Interviewer: What surface does the binder cover? The target is a bacterial class II aldolase/adducin N-terminal domain-containing protein: MSPTDHQKEKVLQAARWLSEQGYFGGKLGSGGNVSMAAAGRQAVAITPSGIAYPDMTVEDICTLDMRQKQLEGSRSPSMEAGMHIGIYRQRPEISAVVHTHQLFASVLAILSEPIPALFDEIIAEIGPCVEIIPYAVSGSRQLARNVAGKLDNGCCCYIIQNHGALSLGKDMATALKNTELLEKVSQAYYYALCSGREISRLPEDAVQHWLALRKKTP

The starting design is a 67-residue minibinder: MSSEEEEEREFRRLFIKLKRKHKNAKSPERRRRYYDLIKEVQSLDEAEALELLREMRDAGVFDEPDD

A model of the two together, with the target as the first chain:
């Protein structure tokens, strides 16, 4: 019995959906990767490198231990596996990680523009901000360290400078919802910035109210 | 530019070249070889990783044909 059999199916279905929706850098894009931690958190199911998402099958999904040793799968795991595993080590409430190259989050990535508290729904689901993770070349240990440096704010989305985005969830459904919410808010915020007009932010008491409600619903 | 900044820039340049060799390799054997080299670079500290990439450059790894 594989320690990640259930997770592999969810990872595959998420990766296919994200690819179909263009979240991996357009219809033909191969950027991005998806993972899910096993219930006991001793193993991670993660997308492989080198296979087009429409061609991927559940047998192509890789299983790694928490030190990145491959336990299952004949395919080479994503080269960003270290980043995913670092997130699971630092945030024990997170069991799904989605890394994308989605359009509007990427616009903010090249602007180095963090997203402030703008909408009640966004605070409730993602947290009070979406911070910018400093650039490092994809797959490097430095990128994993840069990600770790931002994770303690407790938010569920981040933008990686000049690269893409991260969306976290307690489960895959939550991570995917946050992926869509990140794109929605990124698009709205970019258009607001383009207007050149003053941008209204949520008042502090509204932010605190939603943060309290967010914590009540695990 | 400090020597640390020069080394960071050199690491970035060489690591990107290695990643391109992996992406563009046409045979499964070459793709696996470049993947394994990337994993080795990822396992090392910064100074050791840069030295390995320099050795690859000096050995002509980045000049190998894609096919």
């Amino acid at each position: 019995m594989s320690p990640t059999d259930h997770q592999k199916e969810k990872v595959l279905q998420a990766a296919r959906w994200l690819s179909e929706q263009g979240y991996f850098g357009g219809k033909l894009g191969s950027g991005g990767n998806v993972s899910m931690a096993a219930a006991g958190r001793q193993a991670v199911a993660i997308t492989p490198s080198g296979i087009a998402y429409p061609d991927m099958t559940v047998e192509d999904i890789c299983t790694l231990d928490m030190r990145q040793k491959q336990l299952e799968g004949s395919r080479s795991p994503s080269m960003e596996a270290g980043m995913h595993i670092g997130i699971y080590r630092q945030r024990p409430e997170i069991s799904a990680v989605v890394h994308t190259h989605q359009l509007f989050a990427s616009v903010l990535a090249i602007l180095s523009e963090p997203i402030p508290a703008l909408f009640d729904e966004i605070i409730a689901e993602i947290g009070p901000c979406v911070e910018i993770i400093p650039y490092a070349v994809s797959g490097s240990r430095q990128l994993a360290r840069n990600v770790a440096g931002k994770l303690d704010n407790g938010c569920c989305c981040y933008i990686i400078q000049n690269h893409g985005a991260l969306s976290l969830g307690k489960d895959m459904a939550t991570a995917l919802k946050n992926t869509e919410l990140l794109e929605k808010v990124s698009q709205a915020y970019y258009y607001a910035l383009c207007s050149g007009r003053e941008i209204s932010r949520l008042p502090e008491d509204a932010v605190q109210h939603w943060l309290a409600l967010r914590k009540k619903t695990p | 530019m400090s020597s640390e900044e020069e080394e960071e820039r050199e690491f970035r340049r060489l690591f990107i070249k290695l990643k391109r060799k992996h992406k563009n390799a046409k045979s499964p054997e070459r793709r696996r070889r470049y993947y394994d080299l990337i994993k080795e670079v990822q396992s090392l500290d910064e100074a050791e990783a840069l030295e390995l990439l320099r050795e690859m450059r000096d050995a002509g790894v980045f000049d190998e044909p894609d096919d």

Designer: It covers target loops around Q68, S76 to M79 and Y135 to S140, plus a helix bearing R141 and R145. Every structure and change in binding here is computed, and none is confirmed by measurement. Each step alters the parent sequence, meaning the best design so far.

Interviewer: Is binding lower or higher after F15D and Y35N?

Designer: Lower, by prediction, and the variant has no reliable placement. In the parent, F15 on helix 1 rests on target V137, G139 and S140. Y35 on helix 2 lies against target S76, P77 and M79, and hydrogen bonds to P77's backbone. Small polar replacements probably cannot cover those surfaces.

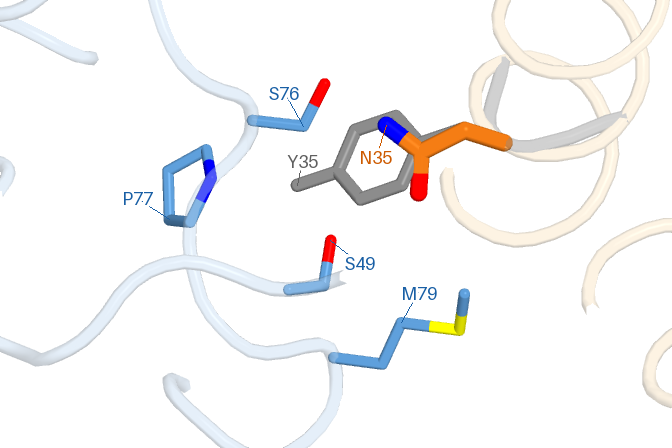
Y35N laid onto the parent's pose near target S76, P77 and M79, with the old side chain gray, the new one orange and target residues blue. The close-ups each come from a single predicted structure, whose polar contacts are dashed; the text counts only contacts that most of the models share.

Interviewer: What would you anticipate from R32T with Q42L?

Designer: A predicted decline, with the binder's position uncertain. Both sit in helix 2. R32 only grazes target S76, but Q42 hydrogen bonds to the backbone of target M79 and G139. Leucine's side chain cannot, making it the likelier cause.

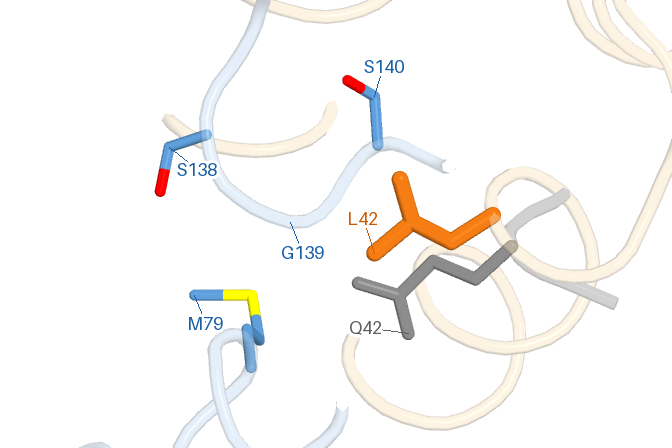
Q42L beside target M79 and G139.

Interviewer: What do S27A and Y35R do?

Designer: They weaken predicted binding and leave the pose unsettled. S27, in a loop, has no lasting target contact. I suspect position 35, where flexible, charged arginine replaces a ring lying against target P77 and M79.

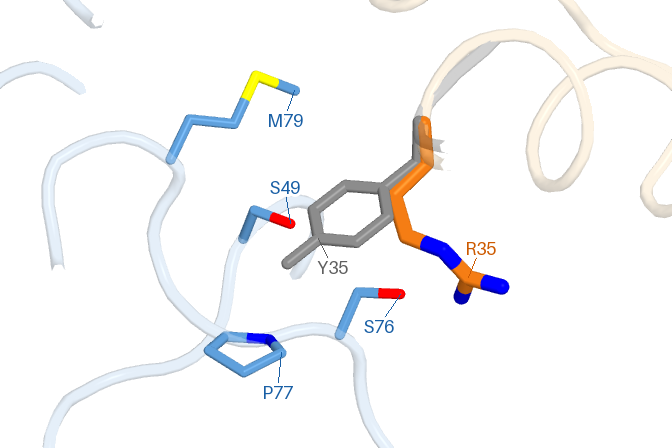
Y35R laid onto the parent's pose near target S76, P77 and M79.

Interviewer: Do I16Y and D45W improve, impair or maintain binding?

Designer: They likely impair it, and no dependable pose emerges. I16 in helix 1 touches target V137, while loop residue D45 brushes target R141. Either ring might crowd its neighbor, and tryptophan removes a negative charge near arginine.

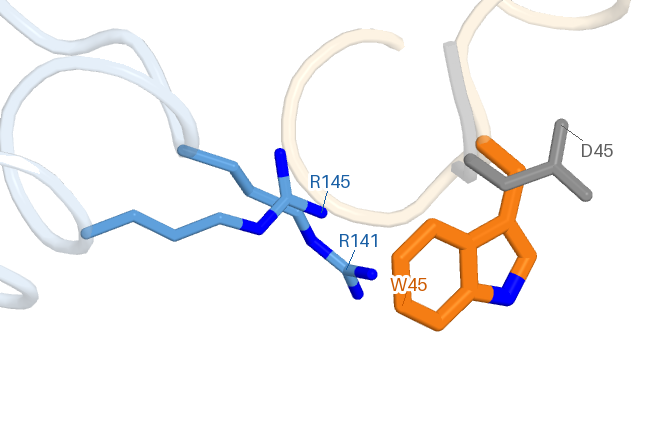
D45W near target R141 and R145.

Interviewer: How would D45E fare against the parent?

Designer: Better, in the prediction. Aspartate hardly reaches target R141, whereas glutamate forms a salt bridge with it. The extra methylene apparently brings the same charge within range. E45 joins the parent sequence.

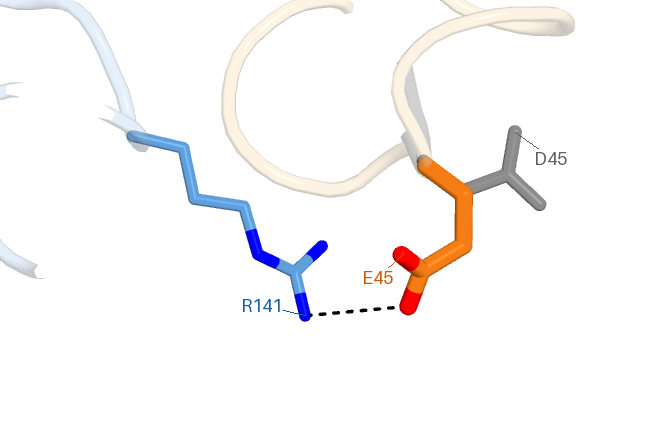
D45E beside target R141.

Interviewer: If the parent acquires F11Y, which way does binding move?

Designer: Downward, most likely, with the placement in doubt. F11 in helix 1 only skims target V137 and S140 in this parent. The added hydroxyl may be awkward to accommodate, but such light contacts don't explain the drop.

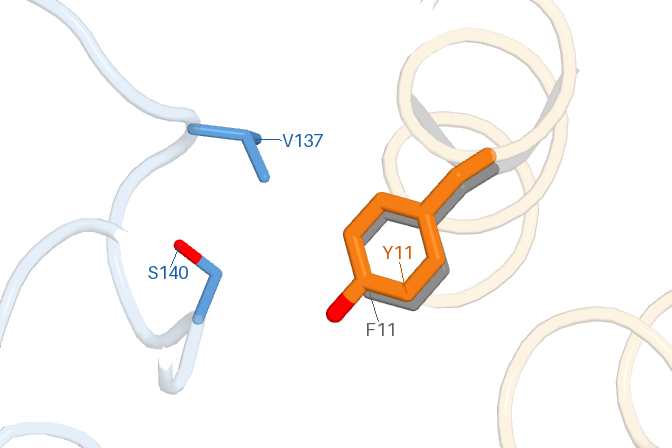
F11Y near target V137 and S140.

Interviewer: Is binding lower or higher with I16V and Q42W?

Designer: Predicted to be far lower, without a trustworthy pose. Valine shortens the side chain touching target V137. Tryptophan replaces the slim amide bonded to the backbone of target M79 and G139, and may not fit there.

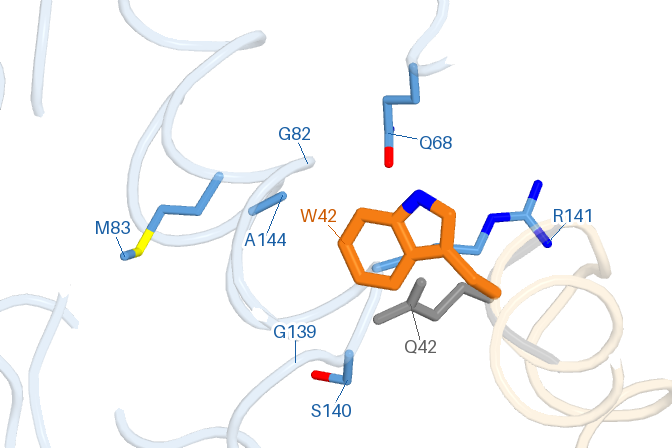
Q42W among target Q68, M79's neighbors G82 and M83, and G139 to R141.

Interviewer: What do you expect from E45W plus E46D?

Designer: A steep predicted decline, and an unresolved pose. E45 pairs with target R141, and E46 in helix 3 with target R145. One swap removes a charge and the other shortens its reach, so both salt bridges may suffer.

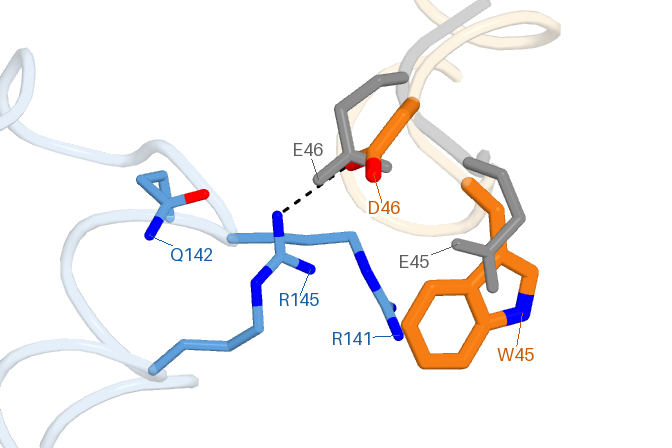
E45W and E46D near target R141, Q142 and R145.

Interviewer: What do R12A and H22F, both in helix 1, do?

Designer: They strengthen modelled binding, and both are kept. H22 touched only target M79, while phenylalanine also covers target S49 and S76, plausibly helped by its larger, nonpolar ring. A12 retains arginine's contact with target V137 but gives up target Y135. Nearby, binder F11 settles against V137 and binder K19 against M79, while binder Y35 loses M79 and its bond to target P77.

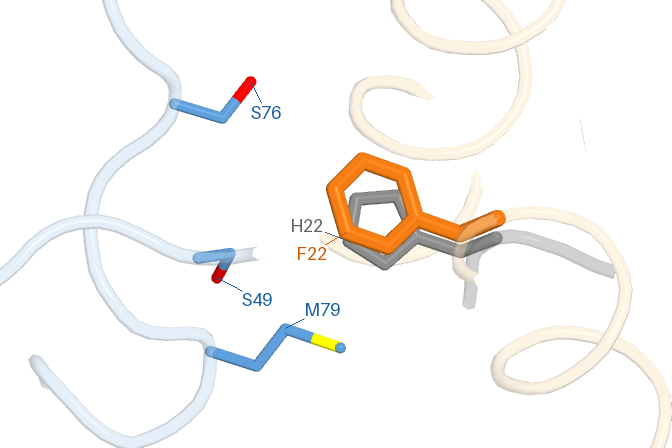
H22F beside target S49, S76 and M79.

Interviewer: What is your estimate for A12I with Q42W?

Designer: Likely a severe impairment, with no clear pose. Isoleucine adds bulk where alanine meets target V137, and tryptophan again displaces the glutamine bonded to the target backbone. Two large drops share Q42W, which points toward it, though neither isolates it.

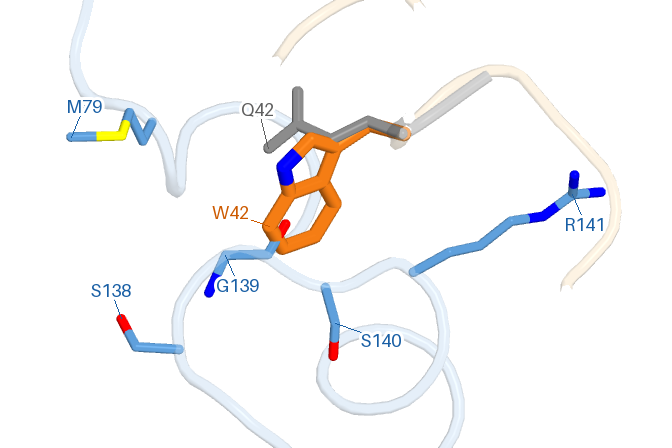
Q42W laid onto the parent's pose near target M79 and G139.

Interviewer: How would a binder carrying K17A and K23Y fare?

Designer: Likely better than the parent, so both carry forward. Neither helix 1 lysine holds a steady contact, nor does A17. Y23, however, lies against target G50 and M79, and binder Y35 regains its bond to target P77. The ring's added coverage is the probable benefit.

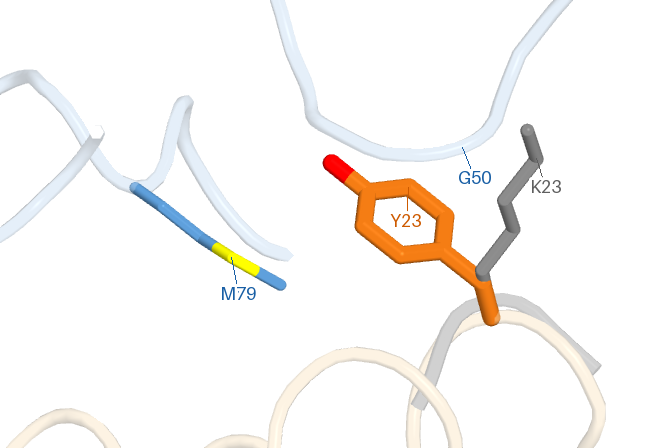
K23Y beside target G50 and M79.

Interviewer: Which way would F15L and Y23F move binding?

Designer: Sharply downward, the prediction says. F23 keeps tyrosine's contacts with target G50 and M79. L15 holds target V137 but loses G139, and binder F11 leaves target S140. Glycine has no side chain, so a flat ring may cover it better than leucine does, though the missing hydroxyl at 23 could also matter.

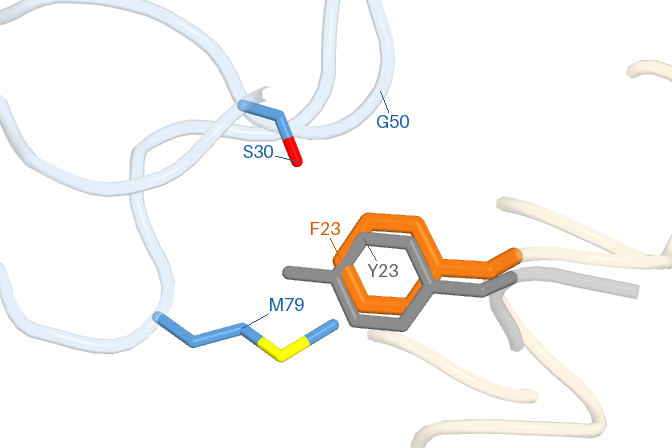
Y23F near target S30, G50 and M79.

Interviewer: Lower or higher after K19H and I38Y?

Designer: Much lower, as modelled. In helix 2, Y38 keeps isoleucine's contact with target M79 and adds a hydrogen bond to its backbone. In helix 1, H19 still touches M79 but loses lysine's bond to the backbone of target S138. Binder F11, Y23 and Y35 also lose their links to target S140, M79 and P77's backbone, respectively. One new bond apparently cannot offset that disruption.

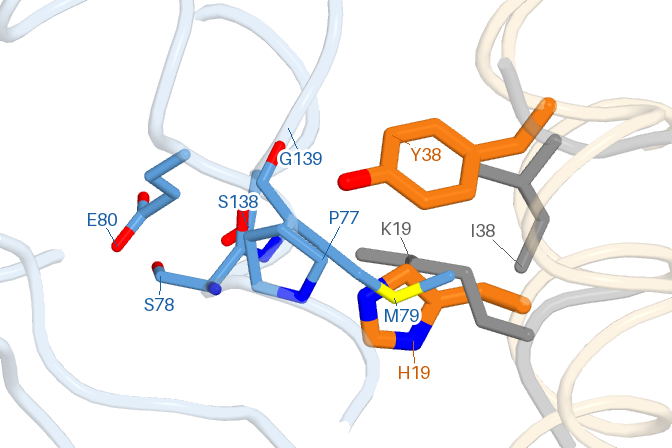
I38Y and K19H near target M79 and S138.

Interviewer: What would you anticipate from F15W and Y35H?

Designer: A large predicted decline. W15 keeps phenylalanine's contacts with target V137 and G139 and adds a bond to the backbone of target S138. H35 retains target S76 but loses both packing and hydrogen bonding with target P77. The smaller ring may be responsible, or tryptophan's bulk may carry a hidden cost.

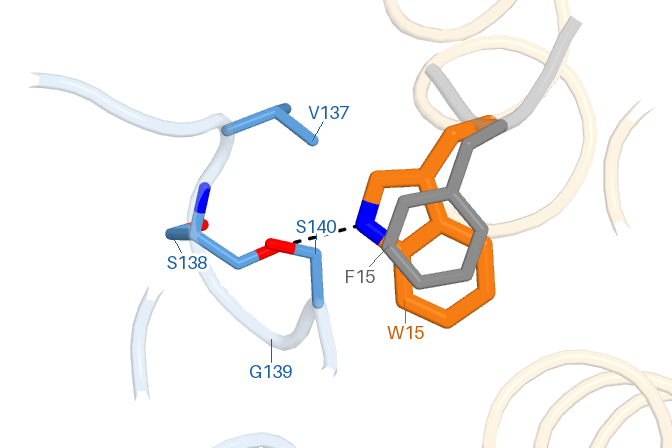
F15W beside target V137, S138 and G139.

Interviewer: What does F22L do?

Designer: It weakens computed binding. Phenylalanine spans target S49, S76 and M79, while leucine reaches only M79. This lone swap suggests that being nonpolar is not enough here, and that the ring's breadth matters.

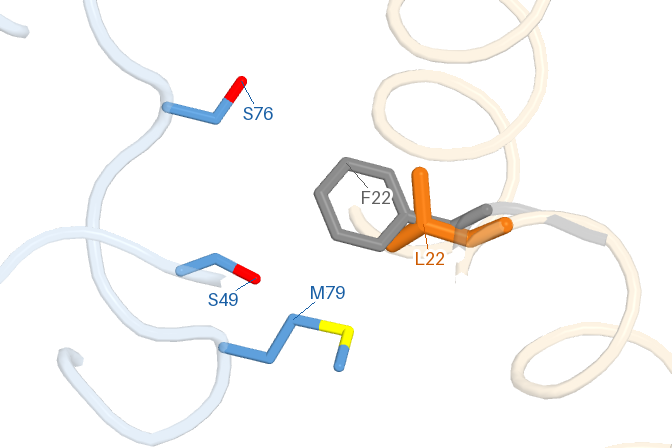
F22L near target S49, S76 and M79.

Interviewer: Do F11Y and I38M improve, impair or maintain binding?

Designer: They likely impair it greatly. Y11 keeps target S140 but loses V137. M38 touches target M79 as isoleucine did, and binder Y35 gains that contact, but binder K19, F22 and Y23 all lose it. F11Y was already unfavorable alone, and the rearrangement around M79 may add to the cost.

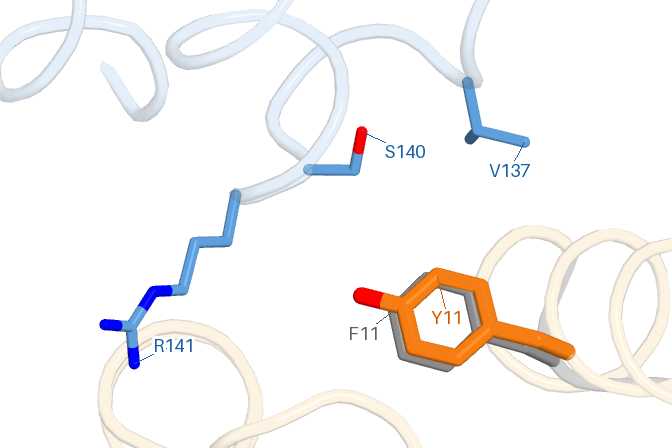
F11Y near target V137, S140 and R141.

Interviewer: How would K39R and S43D, both in helix 2, fare?

Designer: Likely better than the parent, and both are kept. R39 rests against target Q68, where lysine made a hydrogen bond. D43 retains serine's backbone bond to target R141, and binder Y35 loses its bond to target P77. These contacts don't explain the gain, although added negative charge near R141 might help.

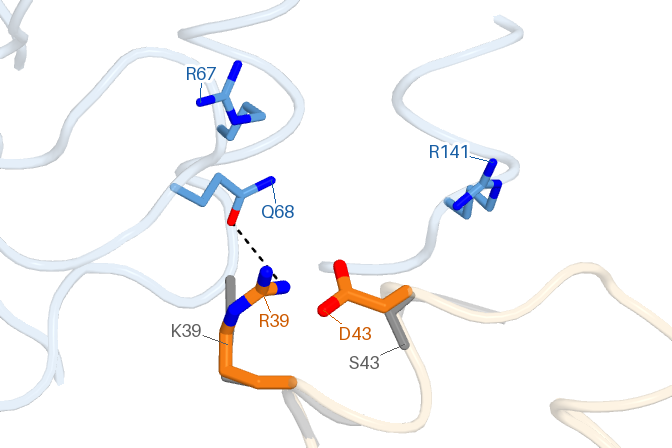
K39R and S43D near target R67, Q68 and R141.

Interviewer: Which design is best overall?

Designer: That one, which is predicted to bind far better than the start and has a confidently modelled interface. It carries R12A, K17A, H22F, K23Y, K39R, S43D and D45E: MSSEEEEEREFARLFIALKRKFYNAKSPERRRRYYDLIREVQDLEEAEALELLREMRDAGVFDEPDD

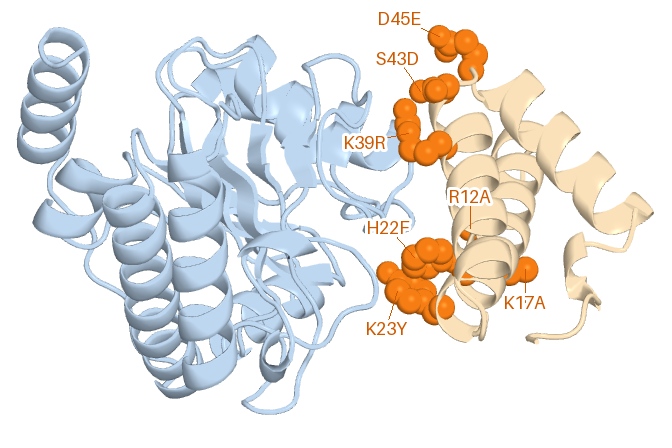
The final complex, with the target pale blue, the binder pale orange and side chains that differ from the start as orange spheres.

Interviewer: What does this target want from a binder?

Designer: The predictions favor broad coverage around target M79, with binder F22 and Y23 reaching toward the target's S49 and G50, I38 alongside, and Y35 on target S76 and P77. Around target V137, they favor phenylalanines at binder positions 11 and 15, accompanied by A12 and I16.

For polar contacts, they favor binder K19 and Q42 bonding to the target's loop backbone, and glutamates at 45 and 46 long enough to reach target R141 and R145. Binder R39 and D43 are favored as a pair.

The clearest things to avoid are tyrosine at 11, leucine at 22 and the shorter aspartate at 45, each compared on its own. Replacing F15, Y35 or Q42 also looks unfavorable, though that evidence comes from paired swaps. Finally, the predictions do not favor adding a hydrogen bond when the surrounding packing is lost.